The target is a bacterial HicA family toxin from a type II toxin-antitoxin system.

Target sequence: MARLPVCSGEEAVRAFVRAGWQLARQKGSHLSLTKPGNPNVLTVPLHRELDRGLLRALIRKAGLTVEEFEKLLR

The binder is a 118-residue nanobody, which started as: QVKLEESGGGLVQAGGSLRLSCAASGRTFSIVLMGWFRQTPGKERELVAAITWREGITHYADSVKGRFTISRDNAKSTVYLQMNSLKPEDTAVYYCAAHLDRDPREYWGPGTQVTVSS

Structure prediction before any mutation:
């Protein structure tokens, strides 16, 4: 089982954009992303280090495995 | 705490260009997001553009996409807004804003007037 990486909110947004998600909204220090054909909205706080539980939930909502997400961080 | 100071506003004819700058001072290492907002009398401030500080990921309001470009210079703790193809509808006071890591406060500059004449 791939380990959950430590990353910033900005790095997570970059990974989700690489997976086809689009920036749709900025509110405060949070960015929301949408993807055509997907009903989910990813709301990512721009913390320098994302809470691990939140990151896991975002990866799941994005329809990615942890391994796929890790590859997109590189 | 950060302190923000805008510059570059002024009067320009429709179709012209202006470049706004916003210099940050203080706890600038903690900045995670900066942006530009604008406000006309009687309306709420609206987002124009935002940029994430380290990765440089940008987001624009639909009304300015293709005409405005946000950029930053991390070494100078400065964000810029290049405004091209200006329209009278772009007339507003433009405010710089900053968000710091895990700080719920939103930091604002005093604003700079942009006036686009037809």
């Amino acid at each position: 089982m791939a380990r959950l990486p430590v990353c910033s909110g900005e790095e997570a947004v970059r990974a989700f954009v690489r997976a086809g998600w689009q920036l749709a909204r900025q509110k405060g220090s949070h960015l929301s992303l949408t993807k055509p054909g997907n009903p989910n909205v990813l709301t990512v706080p721009l913390h320098r280090e994302l809470d691990r539980g939140l990151l896991r939930a975002l990866i799941r909502k994005a329809g990615l495995t942890v391994e796929e997400f890790e590859k997109l961080l590189r | 705490q950060v302190k923000l100071e805008e510059s570059g506003g002024g009067l320009v004819q429709a179709g012209g260009s202006l470049r706004l700058s916003c210099a940050a001072s203080g706890r600038t290492f903690s900045i995670v997001l900066m942006g530009w907002f604008r406000q006309t009398p009687g309306k709420e401030r609206e987002l124009v553009a935002a940029i994430t500080w380290r990765e440089g990921i940008t987001h624009y309001a639909d009304s300015v996409k293709g005409r405005f470009t946000i950029s930053r210079d991390n070494a100078k703790s400065t964000v810029y807004l290049q405004m091209n193809s200006l329209k009278p509808e772009d007339t507003a006071v433009y405010y710089c804003a900053a968000h710091l890591d895990r700080d719920p406060r939103e930091y604002w500059g005093p604003g700079t007037q942009v006036t686009v004449s037809s």

The site on the toxin comprised a helical patch (E10, E11, V13, R14), a strand running from L23 to Q26, and loops carrying G28, S29 and L46 to E49. Numbering is sequential along each chain, with no antibody scheme, and every mutation is in the nanobody. All structures and binding effects here were calculated rather than measured.

## Variant 1

In our computational screen, F29→I, G56→Y and T58→I were together predicted to leave binding about unchanged. In CDR1, I29 kept the backbone hydrogen bond to target R48 but gave up the ring's packing against it. CDR2 positions 56 and 58 had little contact before or after. The starting design remained the parent sequence, the best so far.

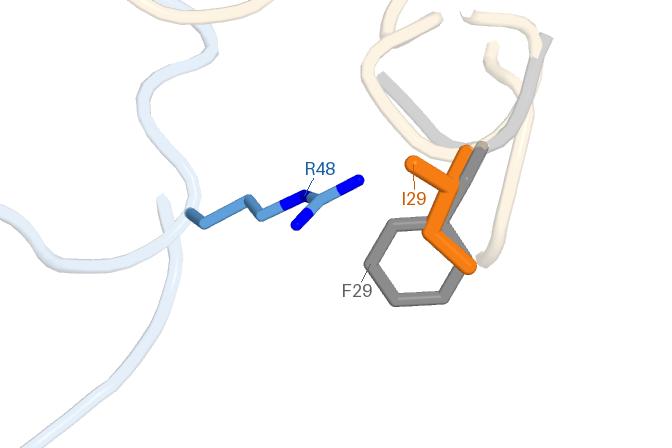
F29→I beside target R48, with the old side chain gray, the new one orange and the target blue. In every panel, a dashed line is a polar contact in that particular model; the text counts only contacts that most of the models share.

## Variant 2

The sequence containing R54→Y and D101→N was predicted to bind far more loosely. In CDR2, Y54 replaced a like-charge approach to target R48 with a hydrogen bond, while N101 in CDR3 kept the aspartate's contacts with that arginine. Nanobody T52 lost its packing on target L46. These contacts hardly explain the drop, though removing a negative charge beside target R48 may have contributed.

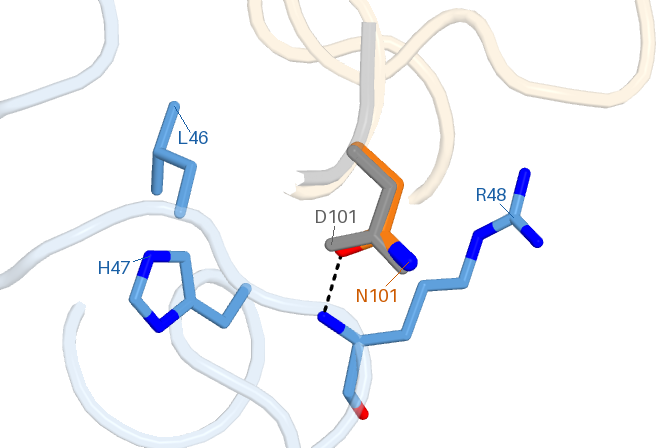
D101→N with target L46, H47 and R48.

## Variant 3

In the modelled complex, L33→F with T52→S was strongly affinity-reducing. L33 in CDR1 had packed on target Q26 and L46, and T52 in CDR2 had touched target L46 and hydrogen-bonded to E10. No reliable pose emerged, so crowding by the ring and loss of the threonine methyl are only possible explanations.

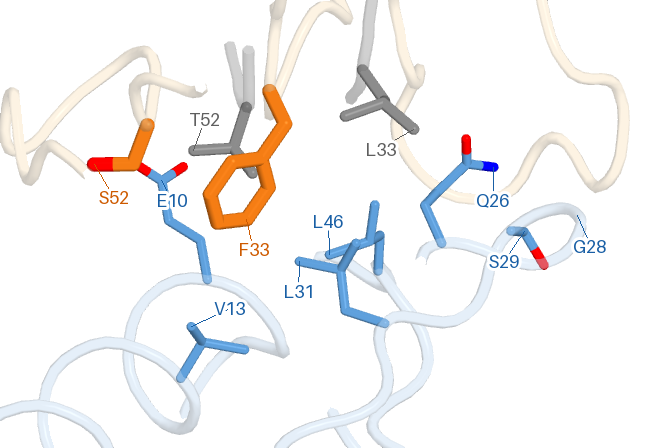
L33→F and T52→S among target E10, Q26 and L46.

## Variant 4

S30→A, G56→K and T58→V seemed, by prediction, to hurt binding. These positions only grazed target R48, E10 and L23, respectively, before and after. Their neighbours actually gained contacts, including a backbone hydrogen bond from nanobody I31 to target R48, which leaves the loss unexplained.

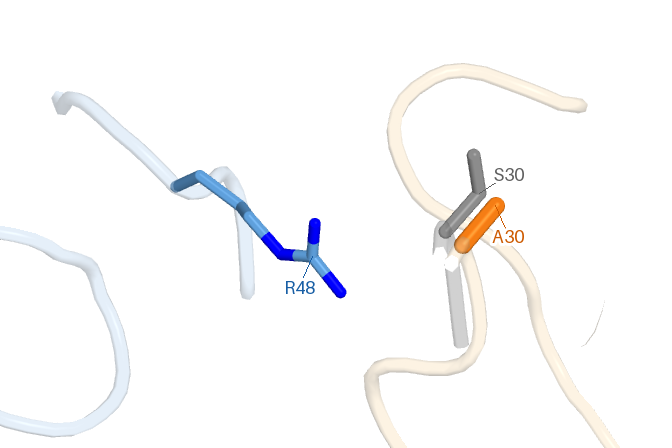
S30→A beside target R48.

## Variant 5

S30→I, L33→F and D101→Y were predicted to weaken binding greatly, and the nanobody could not be placed with confidence. Position 30 had been peripheral, but L33 had rested on target Q26 and L46, and D101 on target R48. Aromatic rings may not fit there. Both variants carrying F33 fared badly, though neither isolated it.

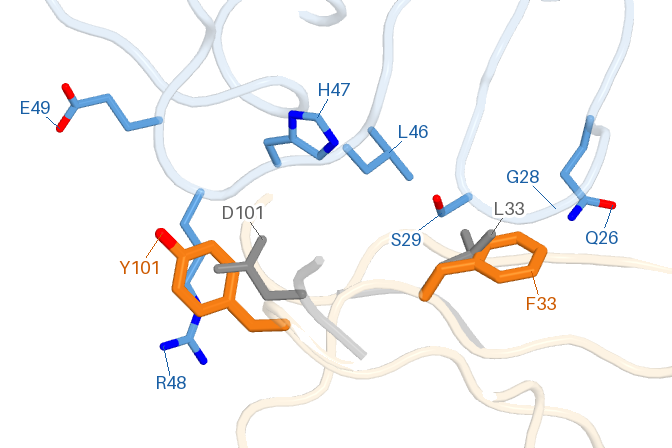
L33→F and D101→Y laid onto the parent pose, near target Q26, L46 and R48.

## Variant 6

With I57→W and R102→Y, the nanobody was expected to bind much more loosely. I57 in CDR2 had lain against target V13 and R14, while R102 in CDR3 had hydrogen-bonded to target H47 and the E49 backbone. The variant had no trustworthy pose. Tryptophan may be too bulky against the helix, and tyrosine lacks arginine's flexible reach.

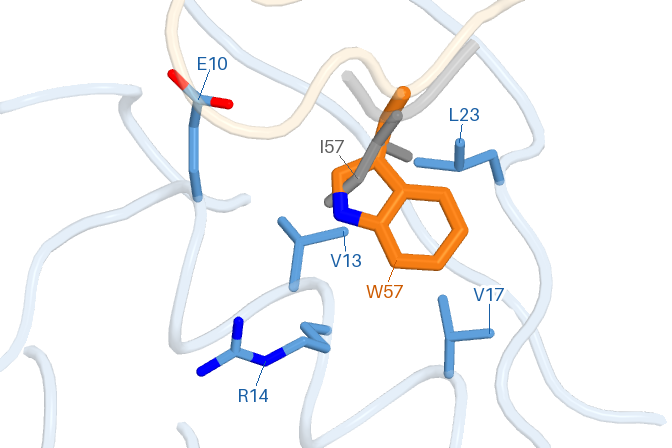
I57→W near target V13 and R14.

## Variant 7

The combination of F29→S, S30→G and H59→L was computed to be affinity-enhancing. In CDR2, H59 had packed on target L23 and A24, and leucine extended that contact to R25 and Q26. S29 retained the backbone bond to target R48 without the ring's packing, and G30 stayed marginal. Target Q26 gained a hydrogen bond from nanobody H99 and lost contact with framework L47.

A nonpolar side chain lying along the strand is the likeliest source of the gain, although it was not tested alone. All three mutations entered the parent sequence.

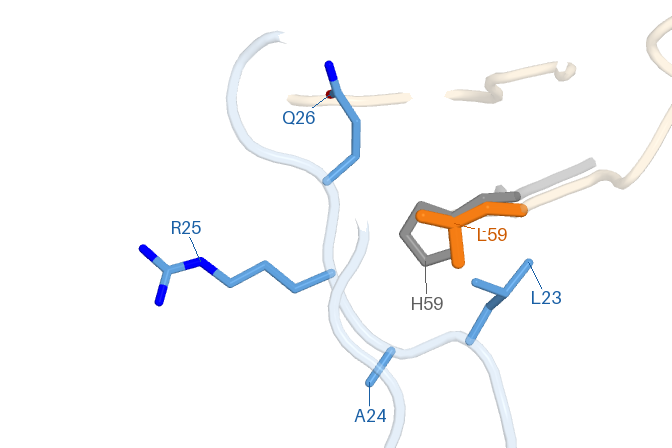
H59→L along target L23, A24, R25 and Q26.

## Variant 8

T52→K with E55→H appeared to hurt predicted binding badly, leaving no dependable pose. The mutations removed the threonine hydrogen-bonded to target E10 and the CDR2 glutamate salt-bridged to target R14. Lysine might look a natural partner for target E10, but it may be too long for the space threonine occupied.

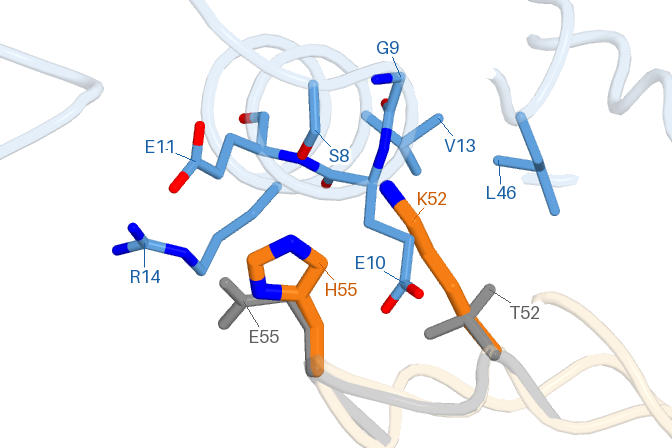
T52→K and E55→H laid onto the parent pose, near target E10, R14 and L46.

## Variant 9

V32→L, I57→H and L59→E were predicted to weaken binding sharply. The original aliphatic residues had covered the target's L46, helix and strand, respectively. With the pose uncertain, I can only infer that enlarging the first and making the others polar disturbed that packing.

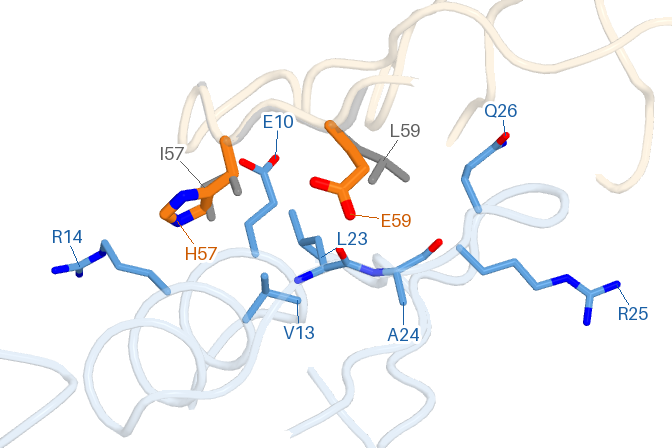
L59→E and I57→H laid onto the parent pose, near target V13, R14 and L23 to Q26.

## Variant 10

The sequence containing I57→M and L59→S bound far more loosely in the calculation. M57 kept its contacts with target V13 and R14 and added E10, whereas S59 reached only L23 of the target strand. Serine was probably too short to replace leucine, though the more flexible methionine may also have carried a cost.

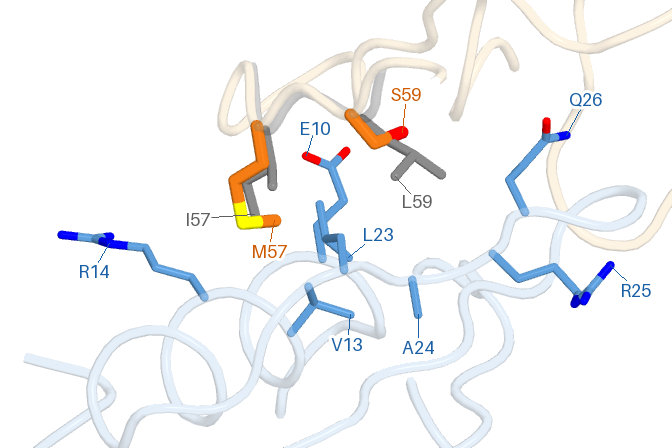
I57→M and L59→S with target E10, V13, R14 and L23 to Q26.

## Variant 11

In the modelled complex, E55→S with R102→N reduced affinity greatly. S55 gave up the salt bridge to target R14 and added a hydrogen bond to E10. N102 lost hold of target H47 and E49, plausibly because asparagine could not span the gap. New contacts elsewhere, including a salt bridge from nanobody D101 to target R48, did not compensate.

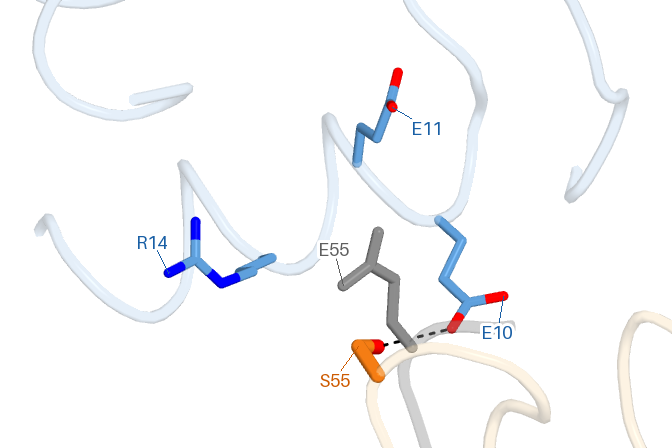
E55→S beside target E10, E11 and R14.

## Variant 12

T52→V, R54→N and L59→K seemed very damaging to computed binding, and gave no convincing pose. Valine resembles threonine in shape but has no hydroxyl to offer target E10, and lysine would bring a positive charge near target R25. Either could matter, as could replacing R54, whose backbone had bonded to target E10.

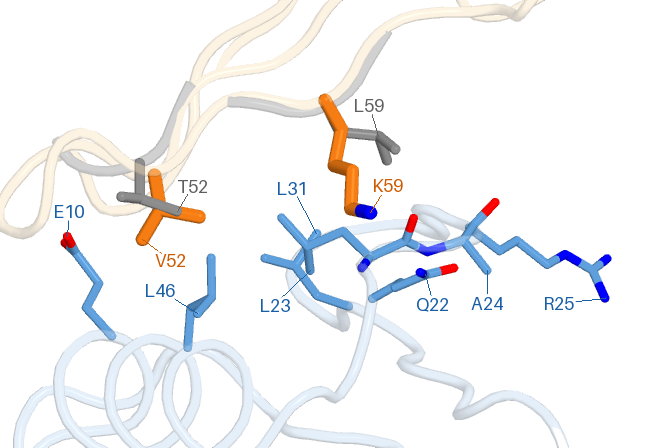
L59→K and T52→V laid onto the parent pose, near target E10, L23, R25 and L46.

## Variant 13

L59→Q and R102→Y were predicted to weaken binding severely. Q59 gained a hydrogen bond to the target A24 backbone but stopped packing on A24 and Q26. Y102 still leaned on target H47 but made neither of arginine's hydrogen bonds. The new polar contacts, including one from nanobody D101 to target H47, apparently could not repay those losses.

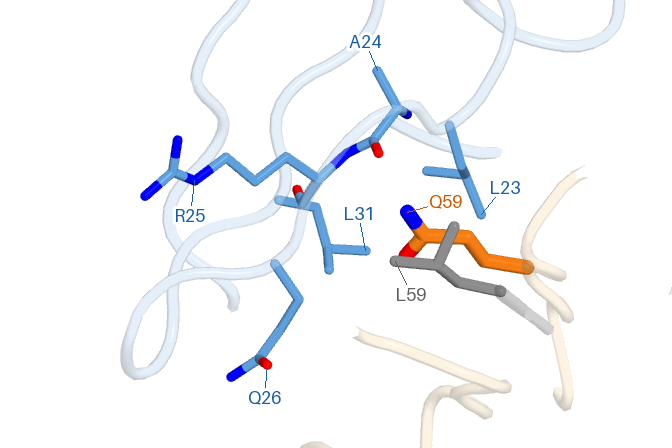
L59→Q with target L23 to Q26 and L31.

## Variant 14

The sequence carrying W53→S and L59→R was expected to bind far less tightly. In CDR2, S53 preserved the backbone bond to target E10. R59 bonded to the target A24 backbone but lost all of leucine's strand packing, and nanobody H99 lost its bond to target Q26. This again suggested that packing mattered more at position 59 than a hydrogen bond.

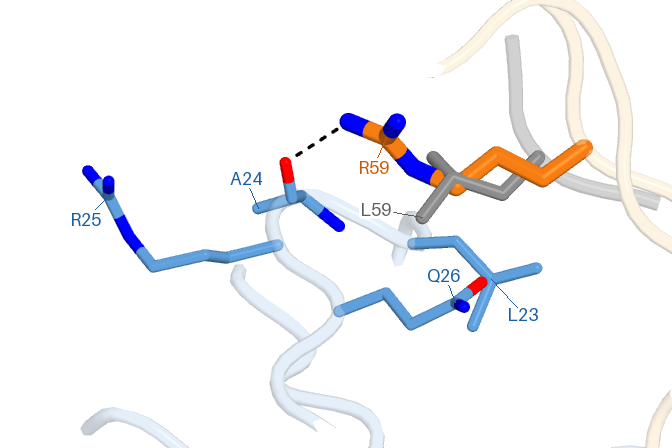
L59→R along target L23 to Q26.

## Variant 15

E55→V with E106→S was affinity-enhancing in the modelled complex. E55 had formed a salt bridge to target R14, but also sat close to the like-charged target E11. Valine kept the backbone bond to target E10 and packed on E10 and R14, so relief of repulsion may have outweighed the lost bridge. In CDR3, E106 had only brushed target G28, and serine made no steady contact, though its contribution cannot be excluded. Both mutations joined the parent sequence.

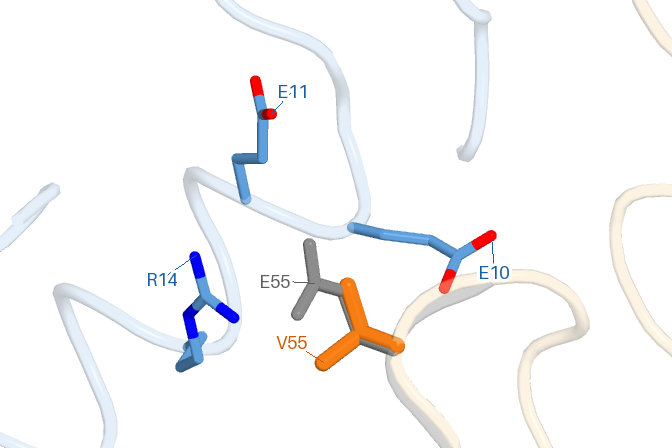
E55→V against target E10, E11 and R14.

## Variant 16

G30→S, V55→D and H99→K looked very harmful to predicted binding. D55 restored the salt bridge to target R14 but put a negative charge beside target E10. S30 remained peripheral, and K99 in CDR3 packed on target G28 and S29 as histidine had. Renewed repulsion is a reasonable reading, although the lysine may share the blame. A new salt bridge from nanobody R54 to target E11 did not rescue the variant.

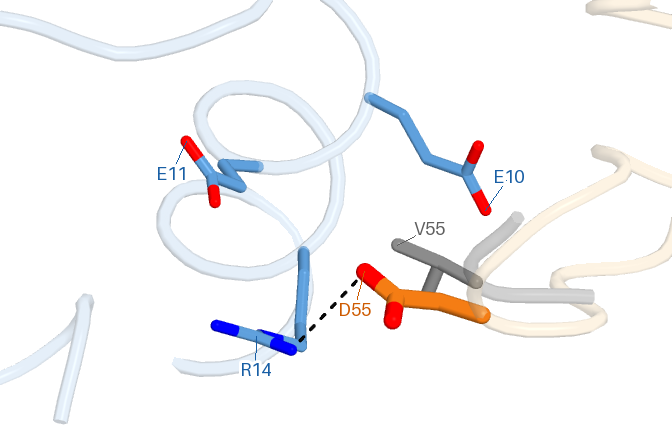
V55→D against target E10, E11 and R14.

## Variant 17

V55→L and H99→F were predicted to strengthen binding. Leucine kept valine's contacts and also reached target E11, covering more of the helix without adding charge. F99 packed on target G28 and S29 like histidine, but with a less polar ring, so either mutation could have helped. Nanobody R54 gained a salt bridge to target E11, while I57 lost packing on target L23 and D101 lost its bond to the target R48 backbone. Both mutations were kept.

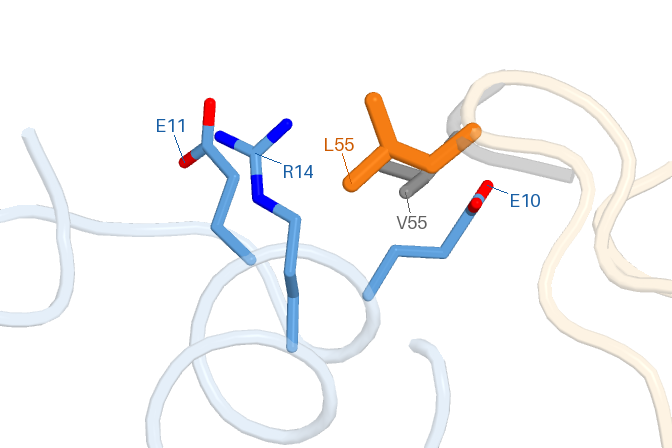
V55→L against target E10, E11 and R14.

## What the target wants

Variant 17 was the best design, with a confidently modelled interface and far better predicted binding than the start. It carried F29→S, S30→G, E55→L, H59→L, H99→F and E106→S.

Final sequence: QVKLEESGGGLVQAGGSLRLSCAASGRTSGIVLMGWFRQTPGKERELVAAITWRLGITLYADSVKGRFTISRDNAKSTVYLQMNSLKPEDTAVYYCAAFLDRDPRSYWGPGTQVTVSS

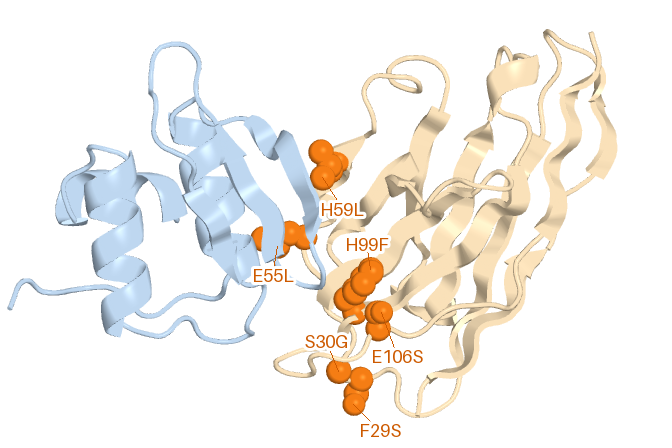
The final complex, with the target pale blue, the nanobody pale orange and side chains that differ from the start as orange spheres.

Because mutations always came in groups, the preference at any single position is an inference. Despite the site's many charges, the predictions favor aliphatic side chains in CDR2: leucine at 55 over target E10, E11 and R14, isoleucine at 57 on target V13 and R14, and leucine at 59 along the target strand.

They also favor keeping the nanobody's small, hydroxyl-bearing T52 at target E10, R54 near target E11, and compact V32 and L33 on target L46. In CDR3, they support F99 against target G28 and S29, acidic D101 beside target R48, and the long R102 reaching target H47 and E49. Nanobody position 29 held target R48 through a backbone bond and needed no ring.

The predictions argue against an acid at nanobody position 55, short polar or charged residues or glutamine at 59, extra bulk at 33, 52 or 57, and replacing R102. An added hydrogen bond or salt bridge was no guarantee of better predicted binding, particularly when it came with lost packing or a nearby like charge.